The surface covered by this binder was mostly a stretch of β-sheet on the target, an enamine/imine deaminase, together with neighbouring loops and part of a helix. The binder, a 70-residue miniprotein, laid its first helix across the sheet and paired its third strand with the sheet's edge. All structures and binding effects described here came from computation rather than measurement.

Target sequence: MSEKIYTKQAPEPLGPYSQAIATDKIVFMSGQLGLKDGKLAPDLAGQTKQAIMNLQSVLKEAGLSLENIVKTNCFLTNLDDFNEFNQVYAEFFGDIAPARSAVQVGKLPAGGIVEIEAIAVR

Starting binder, the initial parent sequence: GYEEMREIILADAADYGRRVAAEGGEPELEPEREGDRASLEVTVGDTVFIFEFPVEMLDQVEAAFREANS

A model of the two together, with the target as the first chain:
């Protein structure tokens, strides 16, 4: 059985998707941008932090934490920013160290410069 | 647990292998090891993918990518 996860503490879905879908063992999380209250943080560091905080909020609704994340997919509009992105990312995931894929994309929704998608295991 | 994590990581590698195959280029794979972690950087044309995962999975991840890319 699967369950839709929703919290007002993370950005509202802007289309036909859920913030996350939880199964018995796996939680599939939609990608998060650095949005809070409809506004993007002004720079890469802020957007990275806010994207991870949004994932945190969705996980909390499912009774989980960042420690449950086993895989992240990171989408950046410019991989020249990878070192700066990684410094902020490591503040949250440095000890957890989930598997990670990182890729440069041409464009992200809402003018975002980073998006982080995650899969958690409970 | 561990088996779910392993399956998720390998499925992701296979998914990107198929995406690269659809683009038709010849990927260059650069594996690296650092302690208990490994990375696999895949370059095809102007596109770069960076995978990071537990070091013991390096052969499996590379194989999953290559099989799906072939």
């Amino acid at each position: 059985m699967s369950e839709k996860i929703y919290t007002k503490q993370a950005p509202e879905p802007l289309g036909p998707y859920s913030q996350a879908i939880a199964t018995d063992k796996i939680v599939f999380m939609s990608g998060q941008l650095g949005l809070k209250d409809g506004k993007l943080a002004p720079d890469l560091a802020g957007q990275t932090k806010q994207a991870i905080m949004n994932l945190q909020s969705v996980l909390k609704e499912a009774g989980l934490s960042l420690e449950n994340i086993v895989k992240t997919n990171c989408f950046l509009t410019n991989l020249d920013d990878f070192n700066e992105f990684n410094q902020v990312y490591a503040e949250f995931f440095g000890d957890i160290a989930p598997a990670r894929s990182a890729v440069q994309v041409g464009k992200l929704p809402a003018g975002g410069i980073v998006e982080i998608e995650a899969i958690a295991v409970r | 647990g561990y088996e779910e994590m392993r399956e998720i990581i390998l499925a992701d590698a296979a998914d990107y292998g198929r995406r690269v195959a659809a683009e038709g280029g010849e990927p260059e794979l650069e594996p690296e090891r650092e302690g208990d972690r490994a990375s696999l950087e895949v370059t095809v044309g102007d596109t770069v993918f960076i995978f990071e995962f537990p070091v013991e999975m390096l052969d499996q991840v590379e194989a999953a990518f290559r099989e799906a890319n072939s």

The first design carried the swap D12N and was predicted to weaken binding. On the binder's first helix, Asp12 had lain against target Lys71, forming a salt bridge with it and hydrogen bonds with target Asn73 and Ser101. With asparagine, the binder could not be placed reliably. Asparagine is similar in size but neutral, which suggested that the charge mattered.

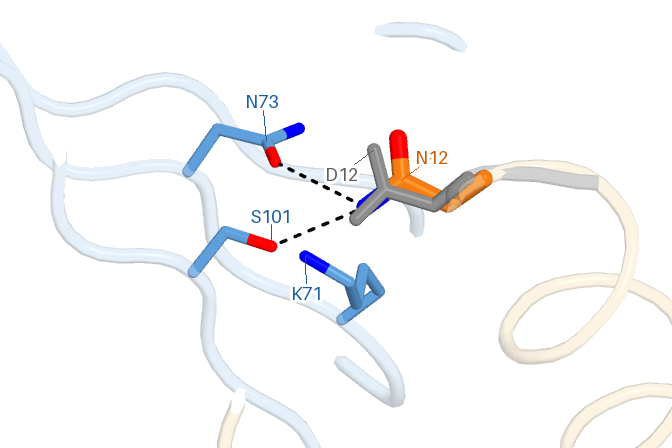
D12N beside target Lys71, Asn73 and Ser101, with the old side chain in gray, the new one in orange and target residues in blue. In every panel, a dashed line is a polar contact in that particular model; only those that persist from model to model count as bonds in the text.

With F51E, predicted binding was reduced. Phe51, on the binder's third strand, had rested against target Ser101, whereas the glutamate variant had no dependable binding geometry. Partly burying a charge in place of a ring may have been costly.

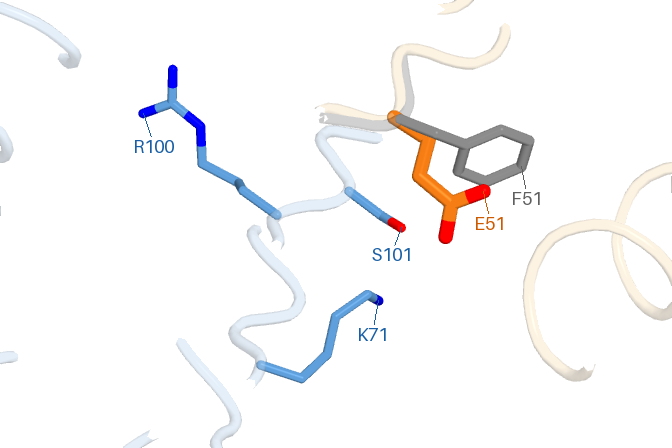
F51E with target Lys71, Arg100 and Ser101.

The pair D12V and F53Q was expected to reduce affinity. Valine could supply neither the salt bridge nor the side-chain hydrogen bonds of binder Asp12, while Phe53 on the third strand had only grazed target Ala99. The resulting complex was uncertain, and the effects of the swaps could not be separated.

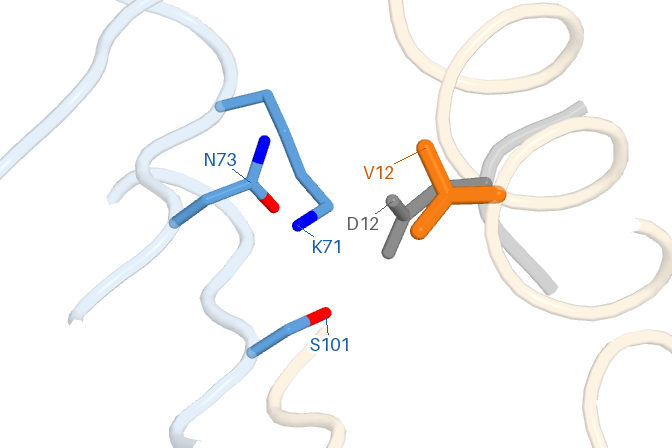
D12V with target Lys71, Asn73 and Ser101.

E41T left predicted binding essentially unchanged. Neither side chain at this position on the binder's second strand kept in contact with the target, and the starting binder remained the parent sequence.

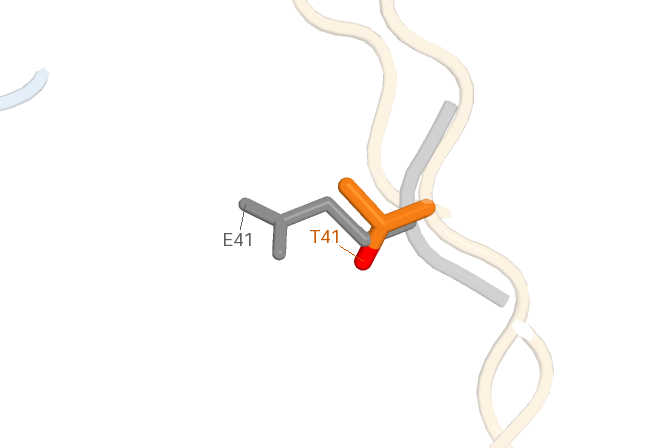
E41T, with no target residue near enough to draw.

The I8M design was inferior by the score. Ile8 on the binder's first helix had nestled against target Ile26, Lys71 and Ile119. Methionine, longer and more flexible, gave no trustworthy arrangement, perhaps because the site suited a compact, branched side chain.

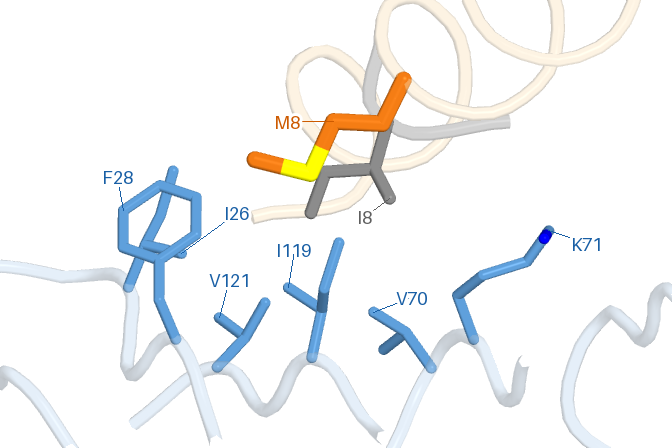
I8M among target Ile26, Phe28, Val70, Lys71, Ile119 and Val121.

Together, F49I and E52D were predicted to strengthen binding, and both third-strand swaps entered the parent sequence. Binder Phe49 had leaned on target Val103, whereas Ile49 only brushed target Ala102 and Val103. Binder Asp52 kept the glutamate's backbone hydrogen bond, packing and salt bridge with target Arg100. A shorter acid may hold such a bridge with less loss of freedom, but neither swap was tested alone.

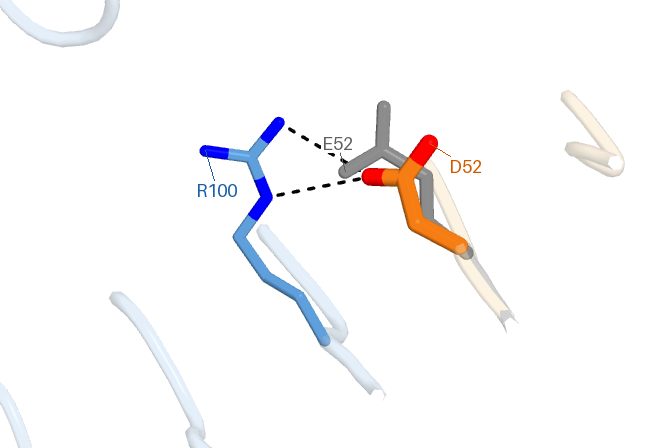
E52D beside target Arg100.

F51Q reduced predicted binding relative to this new parent sequence. Binder Gln51 stayed against target Ser101 and added a hydrogen bond to it, and binder Tyr16 also settled against that serine. The added bond apparently did not compensate for losing the hydrophobic ring, which may also have supported the binder's fold.

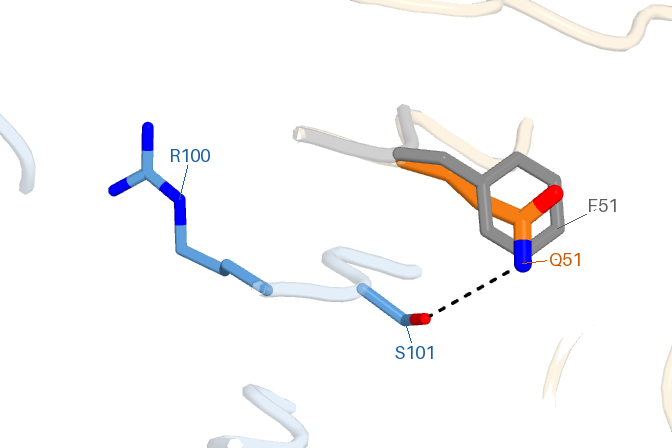
F51Q with target Arg100 and Ser101.

R37W was expected to reduce affinity. From the binder's second strand, Arg37 had lain against target Ala97 and hydrogen-bonded to the loop backbone at Ala97 and Pro98; tryptophan made no lasting contact. Elsewhere, binder Asp12 lost its packing against target Lys71 and its hydrogen bonds to Asn73 and Ser101. These losses seemed to outweigh new contacts from binder Glu4, Tyr16 and Phe51 to target Val121, Ser101 and Lys71, respectively.

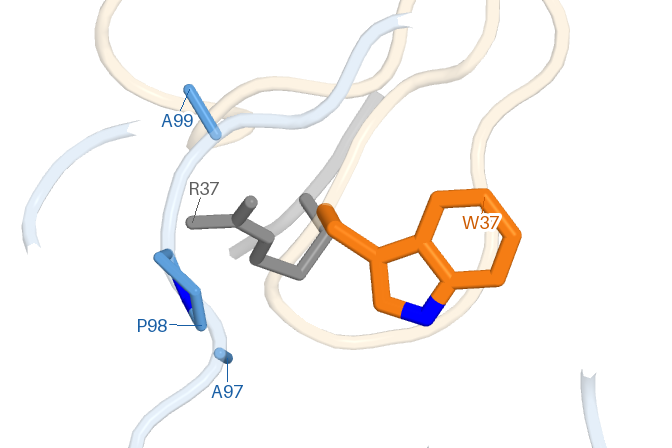
R37W beside target Ala97, Pro98 and Ala99.

With I8F, predicted binding was greatly reduced. In the parent sequence, binder Ile8 fitted against target Lys71 and Ile119, but the phenylalanine variant found no well-defined position on the target. As with methionine, a larger hydrophobic side chain probably fitted poorly.

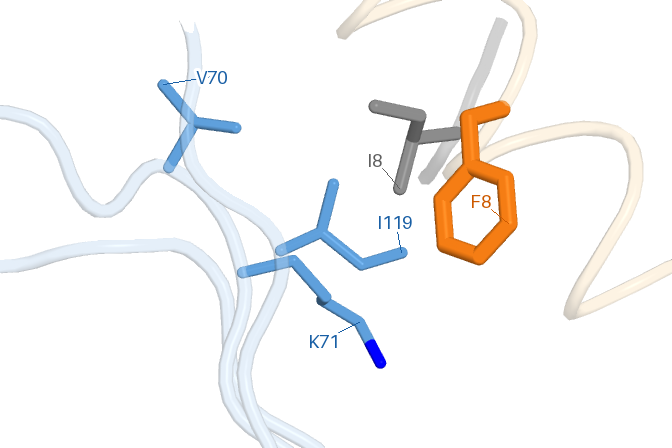
I8F with target Val70, Lys71 and Ile119.

The design combining I49Y and I50V was far inferior by the score. Binder Ile49 had made only glancing contact, while Ile50 had pressed against target Phe82 and shared a backbone hydrogen bond with target Ala102. No reliable complex emerged. The bulkier tyrosine, the shorter valine or both may have unsettled the strand pairing.

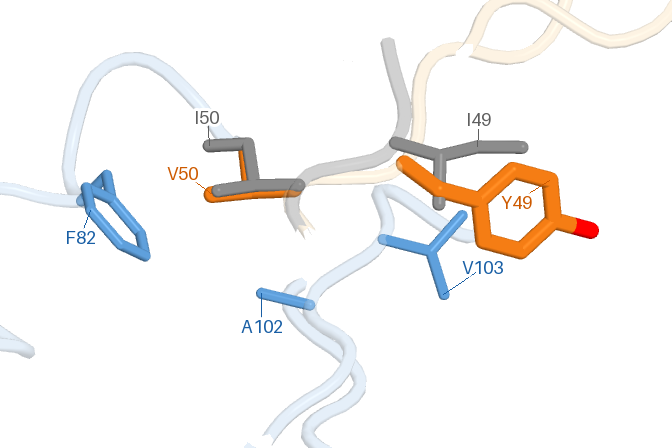
I49Y and I50V with target Phe82, Ala102 and Val103.

F51R was predicted to weaken binding sharply. Where binder Phe51 had sat against target Ser101, arginine left the binder's placement unresolved. Repulsion from target Lys71 or Arg100 might have contributed, but the results with glutamate and glutamine pointed to a broader preference for a nonpolar side chain.

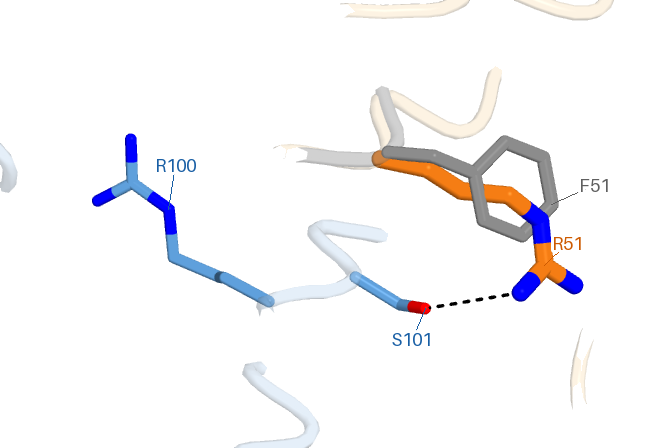
F51R with target Arg100 and Ser101.

I49L was expected to reduce affinity. Binder Leu49 made fuller contact with target Val103 than isoleucine had, so the contacts did not explain the result. One possibility is that β-branched isoleucine better supported the strand.

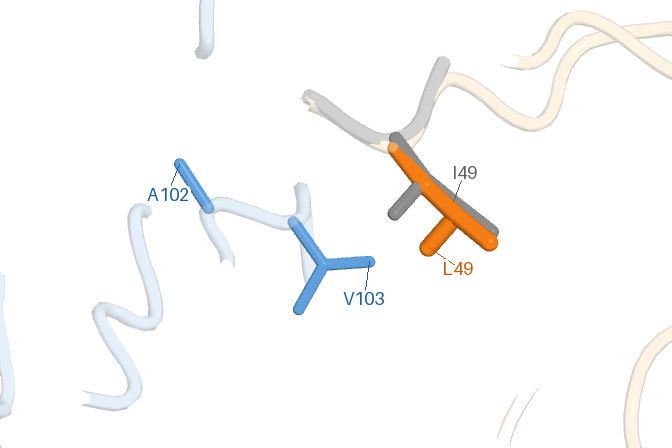
I49L beside target Ala102 and Val103.

Predicted binding was reduced by Y16M. Tyr16, on the binder's first helix, had lightly touched target Asn73, Phe75, Ser101 and Val103, whereas methionine skimmed only Asn73 and Ser101. The broad ring may have covered this part of the sheet better.

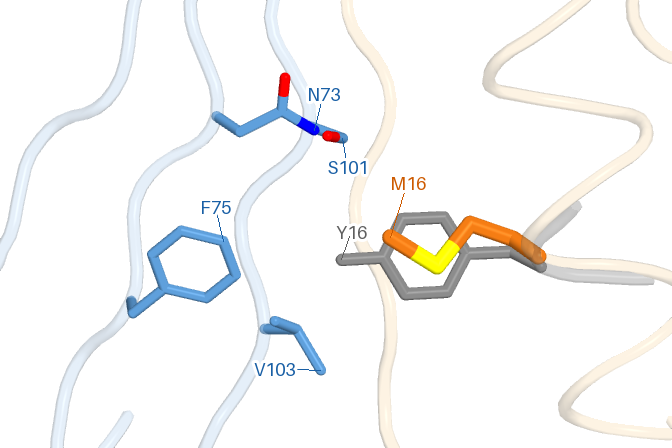
Y16M with target Asn73, Phe75, Ser101 and Val103.

E4I was expected to enhance affinity and joined the parent sequence. Near the start of the binder's first helix, Glu4 had formed a salt bridge with target Lys25 and rested on target Ile26. Isoleucine gave up the bridge and lay against both residues. Exposed salt bridges often contribute little, so nonpolar contact was plausibly worth more here.

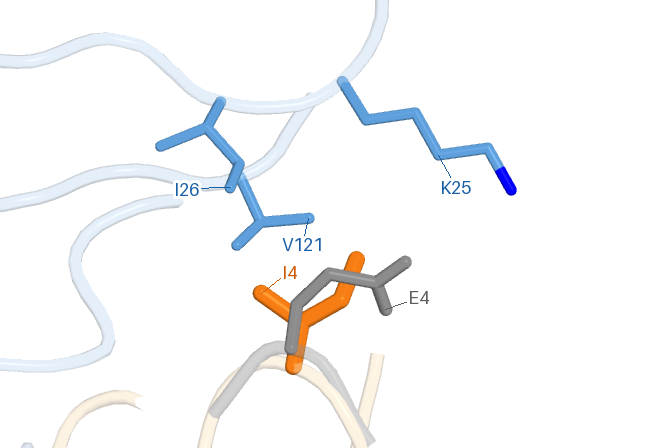
E4I with target Lys25, Ile26 and Val121.

With I9L, predicted binding was improved, and the swap was carried forward. Leu9 on the binder's first helix met target Ala99, as isoleucine had. Around it, binder Ile4 exchanged target Lys25 for Val121, binder Met5 reached target Ala99, and binder Asp12 lost its hydrogen bond to target Asn73. The helix may have settled in a way that favored hydrophobic packing.

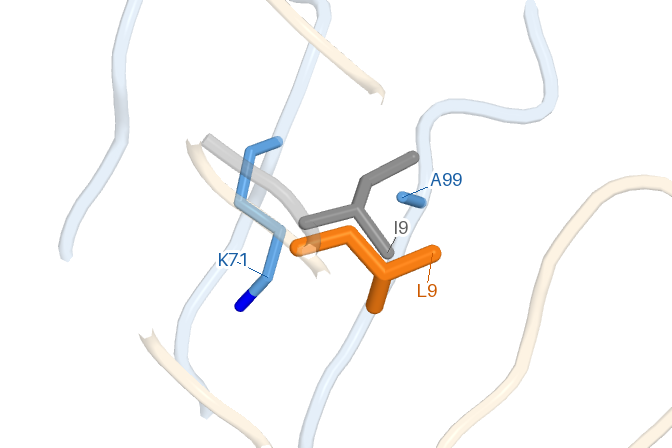
I9L beside target Lys71 and Ala99.

The pair R37W and V48M was predicted to weaken binding. Binder Trp37 touched target Ala97 but lacked arginine's hydrogen bonds to the loop. On the third strand, Met48 kept valine's contact with target Leu79 and added a backbone hydrogen bond with target Gln104, while binder Leu9 gained contact with target Lys71. The earlier result for R37W alone made tryptophan a likely contributor, leaving methionine's own effect unknown.

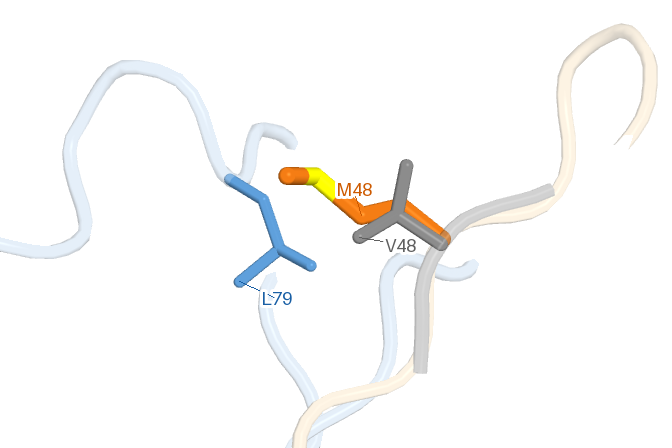
V48M beside target Leu79.

With R37L, predicted binding was about unchanged, and the parent sequence kept arginine. Binder Leu37 lost the hydrogen bonds to target Ala97 and Pro98 and only grazed Ala97. Those bonds therefore appeared dispensable, and the penalty for tryptophan more likely reflected its bulk or shape.

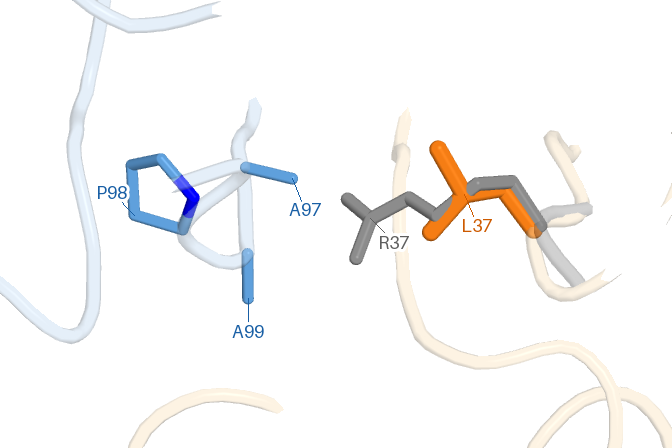
R37L with target Ala97, Pro98 and Ala99.

The best design overall carried E4I, I9L, F49I and E52D. It was far superior to the starting binder by the score, and its interface was predicted with confidence.

Final binder sequence: GYEIMREILLADAADYGRRVAAEGGEPELEPEREGDRASLEVTVGDTVIIFDFPVEMLDQVEAAFREANS

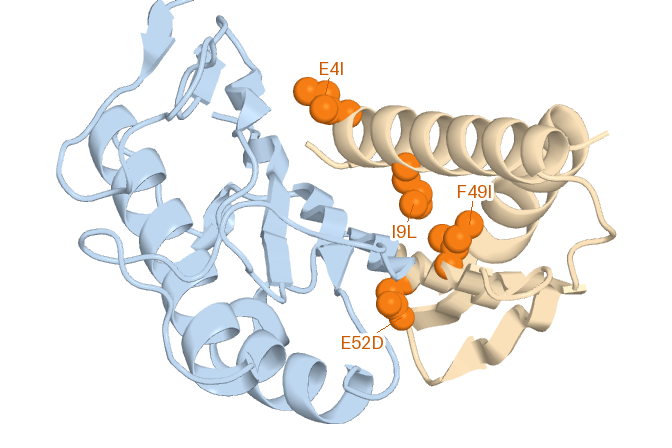
The whole final complex, with the target in pale blue, the binder in pale orange and side chains that differ from the start as orange spheres.

Against this target, the predictions favored a binder helix with an aliphatic face: Ile4 against target Ile26 and Val121, Met5 against Val70 and Ala99, Ile8 against Lys71 and Ile119, and Leu9 against Ala99. Beside this face they favored an acid, binder Asp12, paired with target Lys71 and Ser101. On the binder's third strand, the preferred design used Ile50 and Asp52 to pair with the backbone of target Ala102 and Arg100, with the acid also bridging to Arg100. Nonpolar Val48, Ile50 and Phe51 covered target Leu79, Phe82 and Ser101, respectively. Isoleucine was preferred to leucine at binder position 49, and tyrosine to methionine at 16.

The predictions disfavored removing the charge at binder position 12, lengthening or enlarging the side chain at 8, placing polar or charged residues at 51, and combining tyrosine at 49 with valine at 50. At binder position 37, they accepted arginine or leucine about equally and disfavored tryptophan.